Scientist: The target is the bacterial small ribosomal subunit protein bS6: MQRMRFYEVTFIVDDQIGEESIKAEVKKIEDFIGNNGGKVEKTGSLGTRRFAYPIKKREHGYYSFIQFWADPPLLPSLESSLRLDEAILRYLIVAAPKKHSEEQNREESPETSEER

The starting nanobody, numbered sequentially rather than by an antibody scheme, is: QVQLVESGGGLVQAGDSLRLSCAASGRISEYDAIGWFRQALGKEREFVAVILLFFGLTYYTDSVKGRFTISRDNAKNTVYLQMNSLKPEDTAVYYCARGVWRSLWVFYETNGYKYWGQGTQVTVSS

Computed backbone of the complex, before any changes:
Amino acid sequence: MQRMRFYEVTFIVDDQIGEESIKAEVKKIEDFIGNNGGKVEKTGSLGTRRFAYPIKKREHGYYSFIQFWADPPLLPSLESSLRLDEAILRYLIVAAPKKHSEEQNREESPETSEER
Amino acid sequence: QVQLVESGGGLVQAGDSLRLSCAASGRISEYDAIGWFRQALGKEREFVAVILLFFGLTYYTDSVKGRFTISRDNAKNTVYLQMNSLKPEDTAVYYCARGVWRSLWVFYETNGYKYWGQGTQVTVSS
């Protein structure tokens, strides 16, 4: 009996690879989740942002997130995939509250409001 | 377990600058969010700024964008809020707060932060 849990992965893509390659990186992560028994709920981005301090000798990067359902054993596989991906500067996976309403997502998140 | 101490508040004139400090007595994890909130007399505590340490990401409420800058001094275990071009509507008690990253969308809510400082008063006169 499997019980899926709700997660959010946030990651920074090296924005020097260009817009099309950034889209490909995000899709690669979505596909990894879907192909390994997970279910993507939402994908979004904060766009390219300047870092408060250098990360891997970069001054900026493209921030994206994916909210998804998965069995916990998927997470080590996903982390291994992200660690090996040189285009991913940093990532963090957290267990997240399930979101059933858009109101919390829009109050303090200008990038969410730019999902036009 | 962790103590946060704000300092740097005071009485200034519109257009002046102030720098607030938030010093932590315990170890700050790279997964922490350090935020500034403010509460004007008779109002609810509202989000001002946050630094998400792991991602180097900063975020500001609209009314302070371009005027306030949050930063960290890693050597001193301290987070700063540089406040430029102060306005009378910036008058409030400013609190620093510390929490663990849980989601991009909850860092502006007070219930995401476990540790709070005592507050420092900032008063901006015209």

Colleague: All structures and outcomes here come from computation, not experiment.

Scientist: What does Y31W/Y59N/R102P do to the binder?

Colleague: Originally, Y31 rests on target L92 and Y59 on target P110, while R102 grazes target V94 and A95. The candidate is predicted to be harmful and is dropped. N59 hydrogen-bonds to target R49, but W31 and P102 find no lasting partner, and binder W101 leaves target V94. The lost packing probably outweighs the new bond.

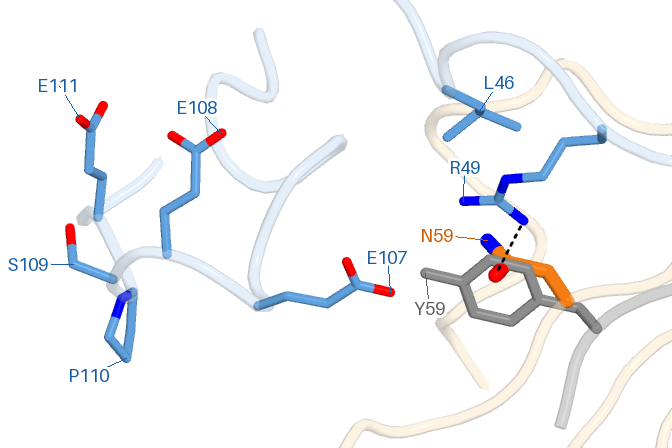
Y59N near target L46, R49 and P110, with the old side chain gray, the new one orange and target residues blue. Each close-up shows one of several predicted models, with close polar atoms joined by dashes; the discussion ignores those that don't recur across predictions.

Scientist: What about F55Y/L57F/Y59W/Y108D?

Colleague: F55 sits among target T10, I12, Y63 and R90 to L92. L57 meets target R49 and Y63, Y59 meets target P110, and Y108 brushes target Q104. This set is predicted to be very harmful, with no reliable binding geometry. Enlarging three CDR2 side chains may crowd the interface.

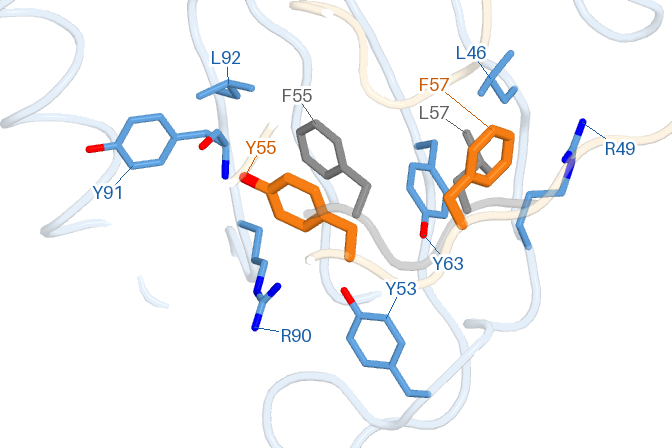
F55Y/L57F overlaid on the reference pose, near target R49, Y63 and L92.

Scientist: And W105T alone?

Colleague: W105, in CDR3, lies against target L46, F65 and T112. The edit is predicted to be harmless but no gain, so the start remains the reference. T105 still touches target F65, suggesting that a large ring is dispensable here.

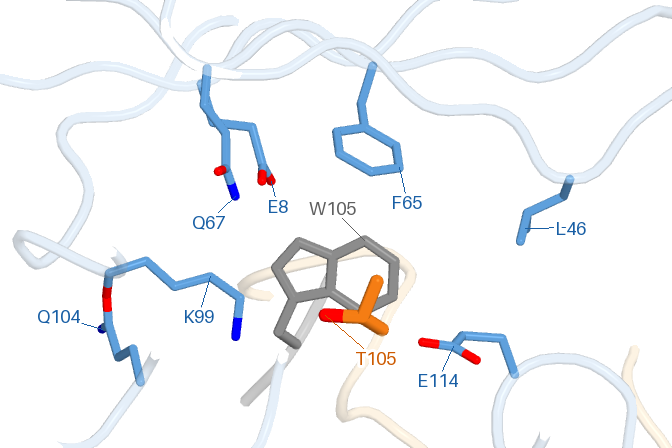
W105T beside target L46, F65 and Q67.

Scientist: How does G56T/Y59G/F107M fare?

Colleague: G56's backbone hydrogen-bonds to target A52 and Y53, Y59 touches target P110, and F107 has no stable contact. These edits are predicted to be harmful. T56 packs against target A52 and I55 but loses those bonds, G59 holds nothing, and binder F54 loses its bond to target Y53. Disturbed backbone pairing is a plausible cause.

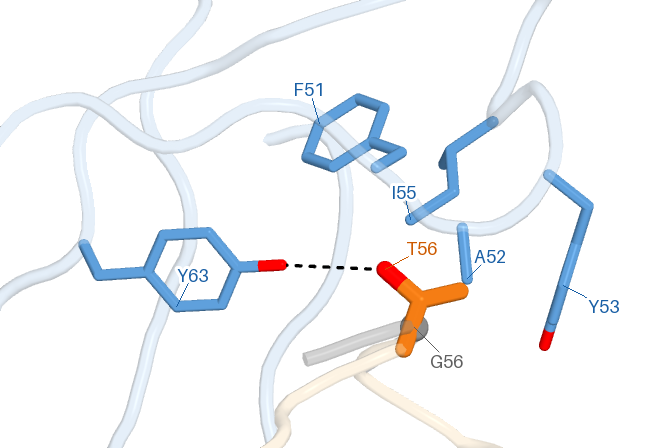
G56T among target A52, Y53 and I55.

Scientist: What happens with L104I?

Colleague: L104, in CDR3, contacts the target's strands at T10, L46 and F65. Isoleucine is predicted to be helpful, and this candidate becomes the reference. In a shifted pose, I104 keeps only target T10 and L46, and binder W101 loses packing. The contacts don't explain the gain.

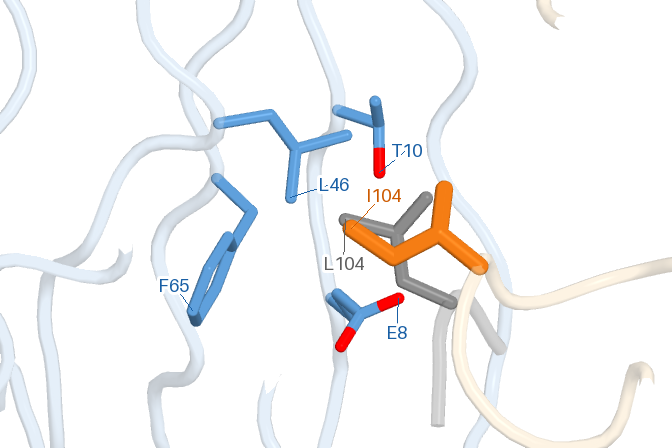
L104I beside target T10, L46 and F65.

Scientist: And adding F54L/R102E/V106I?

Colleague: F54 covers target R90, Y91 and L92, with backbone bonds to target Y53 and R90. R102 leans on target V94, and V106 has no regular partner. The combination is predicted to be harmful. L54 loses target Y91 and those bonds, while E102 only skims target V94. Leucine may be a poor substitute for the broad ring.

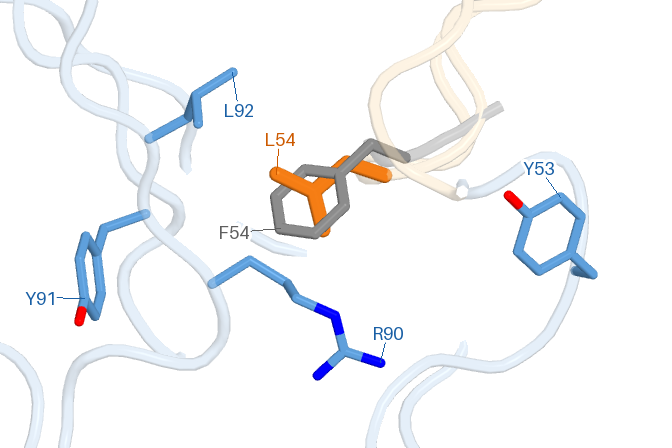
F54L with target Y53, R90, Y91 and L92.

Scientist: What does W105L do?

Colleague: W105 now hydrogen-bonds to target E8 and packs against target F65. The swap is predicted to be harmless, and the reference stays. L105 keeps target F65, while binder Y59 and W101 gain packing that may offset the lost hydrogen bonding.

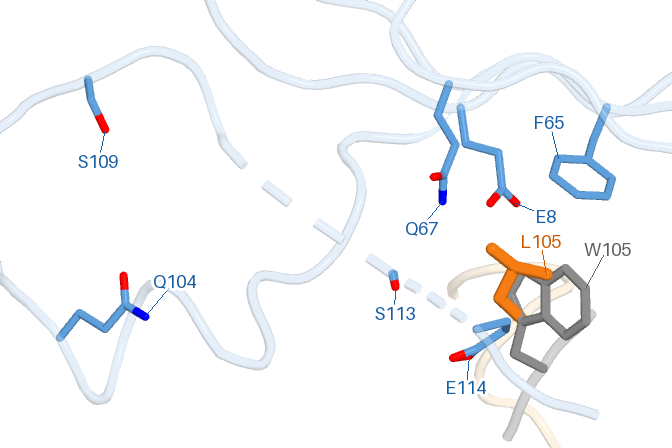
W105L near target E8, F65 and Q67.

Scientist: And F54A, at the ring covering target R90 to L92?

Colleague: That is predicted to be very harmful. A54 retains only its backbone bond to target R90. As a lone edit, it shows that this side chain matters in the model, probably by burying that stretch of strand.

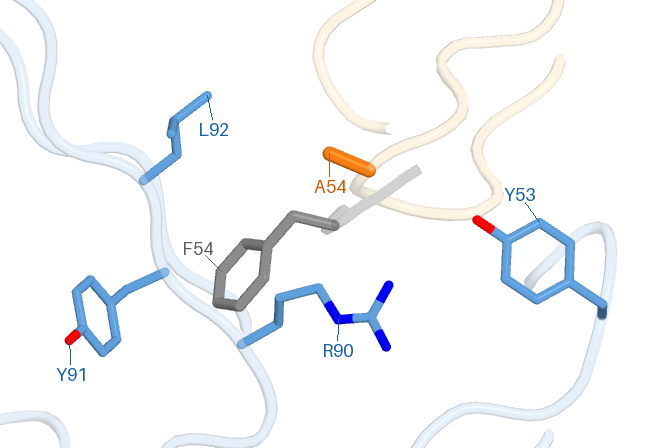
F54A with target Y53, R90, Y91 and L92.

Scientist: How about I51K/L53I/F55D/R102K?

Colleague: I51 touches target A52, L53's backbone bonds to target Y53, F55 nestles among target T10, I12, Y63 and L92, and R102 meets target V94. Predicted to be very harmful, this candidate cannot be placed with confidence. Burying new charges against largely nonpolar surface is a likely cost.

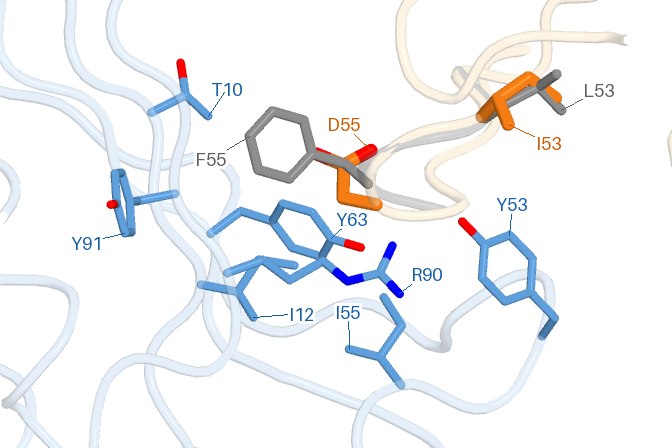
F55D/L53I overlaid on the reference pose, near target T10, I12, Y53 and Y63.

Scientist: What comes of F55L/G56A/W101Y/W105L?

Colleague: F55 occupies that same patch, and G56 pairs with the backbone of target A52. W101 has no stable contact, and W105 meets target E8 and F65. Together the edits are predicted to be helpful, and all enter the reference.

L55 keeps target T10 and L92 and its backbone bond to target Y63. A56 preserves the pairing, packs into the target loop at F51, Y53 and I55, and adds a backbone bond to target Y63. Y101 hydrogen-bonds to target E8 and lies on target L92 and V94, while L105 touches target K42 and F65. The backbones of binder T58 and I104 also gain bonds to target R49 and E8, respectively. Alanine's methyl may fill a small gap, and tyrosine may suit a nonpolar patch with an acidic edge, but no single edit can be credited.

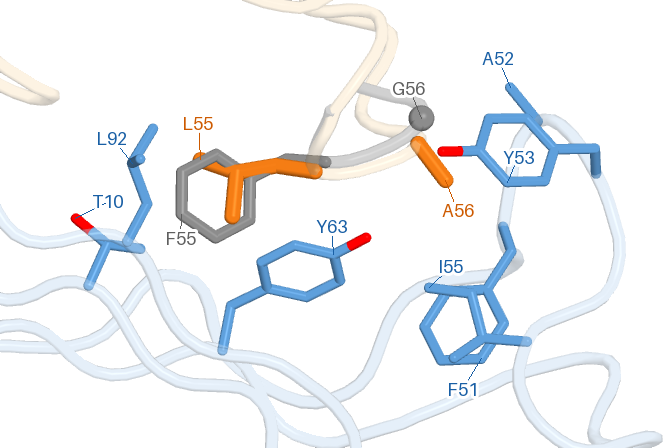
F55L/G56A among target T10, F51, A52, Y53, I55, Y63 and L92.

Scientist: And F54Q/A56I/Y101N/R102F?

Colleague: F54 rests on target R90 and L92, A56 and Y101 sit as just described, and R102 skims target V94 to P97. The set is predicted to be harmful. Q54 bonds to the backbone of target Y91 but stops packing against target R90. I56 reaches target I12 but loses its bond to target Y63, and N101 and F102 make only glancing contact. Losing the rings at binder positions 54 and 101 probably contributes.

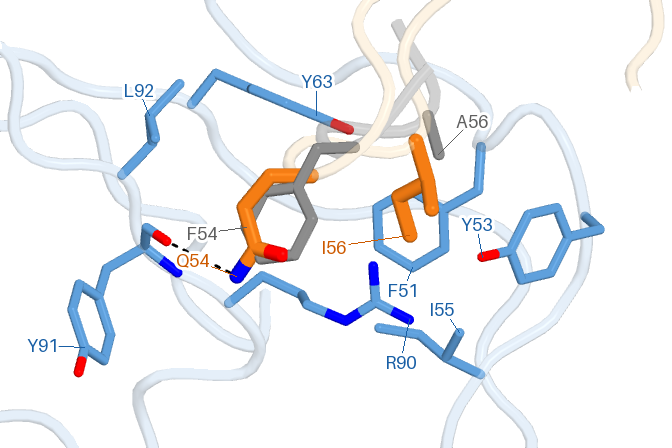
A56I/F54Q near target F51, Y63, R90 and Y91.

Scientist: What about L55V/A56G/S103N?

Colleague: L55 contacts target T10 and L92, A56 fits against the target's F51 to I55 loop, and S103 hydrogen-bonds to target E8. These changes are predicted to be very harmful, leaving no trustworthy pose. Trimming two adjacent side chains may leave the interface underfilled.

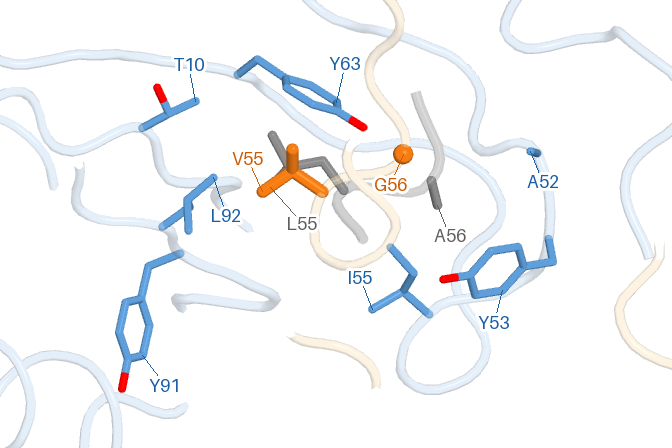
L55V/A56G overlaid on the reference pose, near target T10, Y53, I55 and L92.

Scientist: How does I28T/L53P/V100P compare?

Colleague: I28 and V100 have no lasting target contact, and L53's backbone bonds to target Y53. The trio is predicted to be helpful and joins the reference. The pose shifts, P53 keeps that bond, and T28 and P100 still lack steady partners. Prolines might stiffen CDR2 and CDR3, but the contacts offer no explanation.

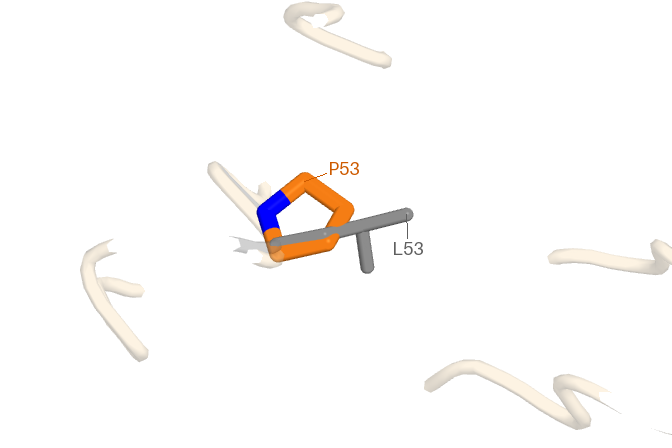
L53P, with no target residue close enough to be drawn.

Scientist: And V106L?

Colleague: V106 just brushes target P97. Leucine is predicted to be harmless, without benefit, and is not kept. It packs against that proline while binder L57 loses target R49, possibly an even trade.

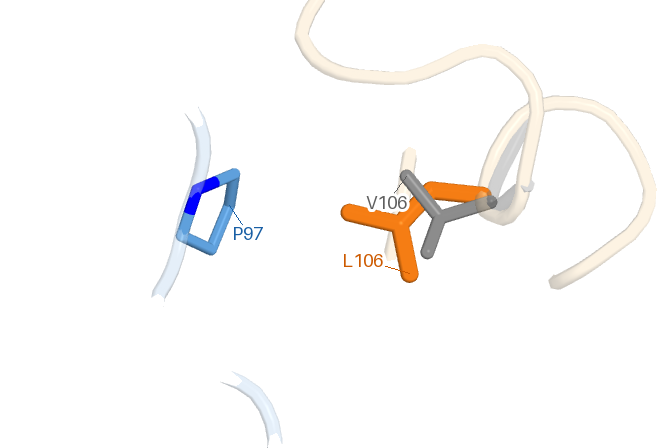
V106L beside target P97.

Scientist: What does F54M/L55K/A56W/S103K do?

Colleague: F54 and L55 together cover target T10, R90 and L92, A56 adjoins the target's F51 to I55 loop, and S103 bonds to target E8 and Q67. The candidate is predicted to be very harmful, and no dependable pose emerges. A buried lysine and an oversized tryptophan are plausible causes.

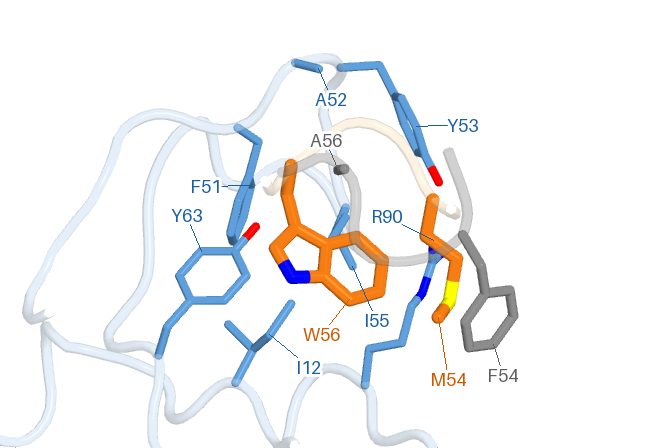
F54M/A56W overlaid on the reference pose, near target F51, Y53, I55 and R90.

Scientist: Which design is best overall?

Colleague: The one carrying I28T/L53P/F55L/G56A/V100P/W101Y/L104I/W105L. It is predicted to be far better than the start, with a confidently modelled interface: QVQLVESGGGLVQAGDSLRLSCAASGRTSEYDAIGWFRQALGKEREFVAVILPFLALTYYTDSVKGRFTISRDNAKNTVYLQMNSLKPEDTAVYYCARGPYRSILVFYETNGYKYWGQGTQVTVSS

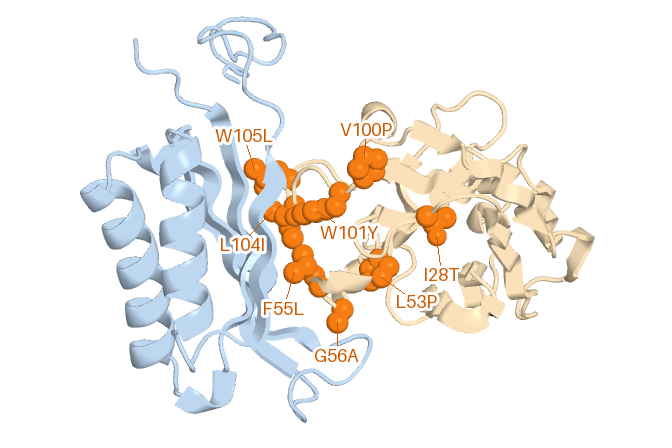
The final complex, with the target pale blue, the binder pale orange and side chains that differ from the start as orange spheres.

Scientist: So what does this target want from a binder?

Colleague: In CDR2, the predictions favor phenylalanine at 54 over target R90 and L92, leucine or phenylalanine at 55 against target T10 and L92, and a small alanine at 56 that pairs with the backbone of target A52. In CDR3, they favor Y101 and S103 hydrogen-bonding to target E8, and isoleucine at 104 against target L46 and F65. Binder position 105 tolerates smaller side chains that still reach target F65, and prolines at binder 53 and 100 belong to a favorable combination.

They disfavor removing binder F54's ring. Less certainly, because those edits come in groups, they also disfavor charge at binder 55, bulk or branching at 56, and shrinking L55 and A56 together.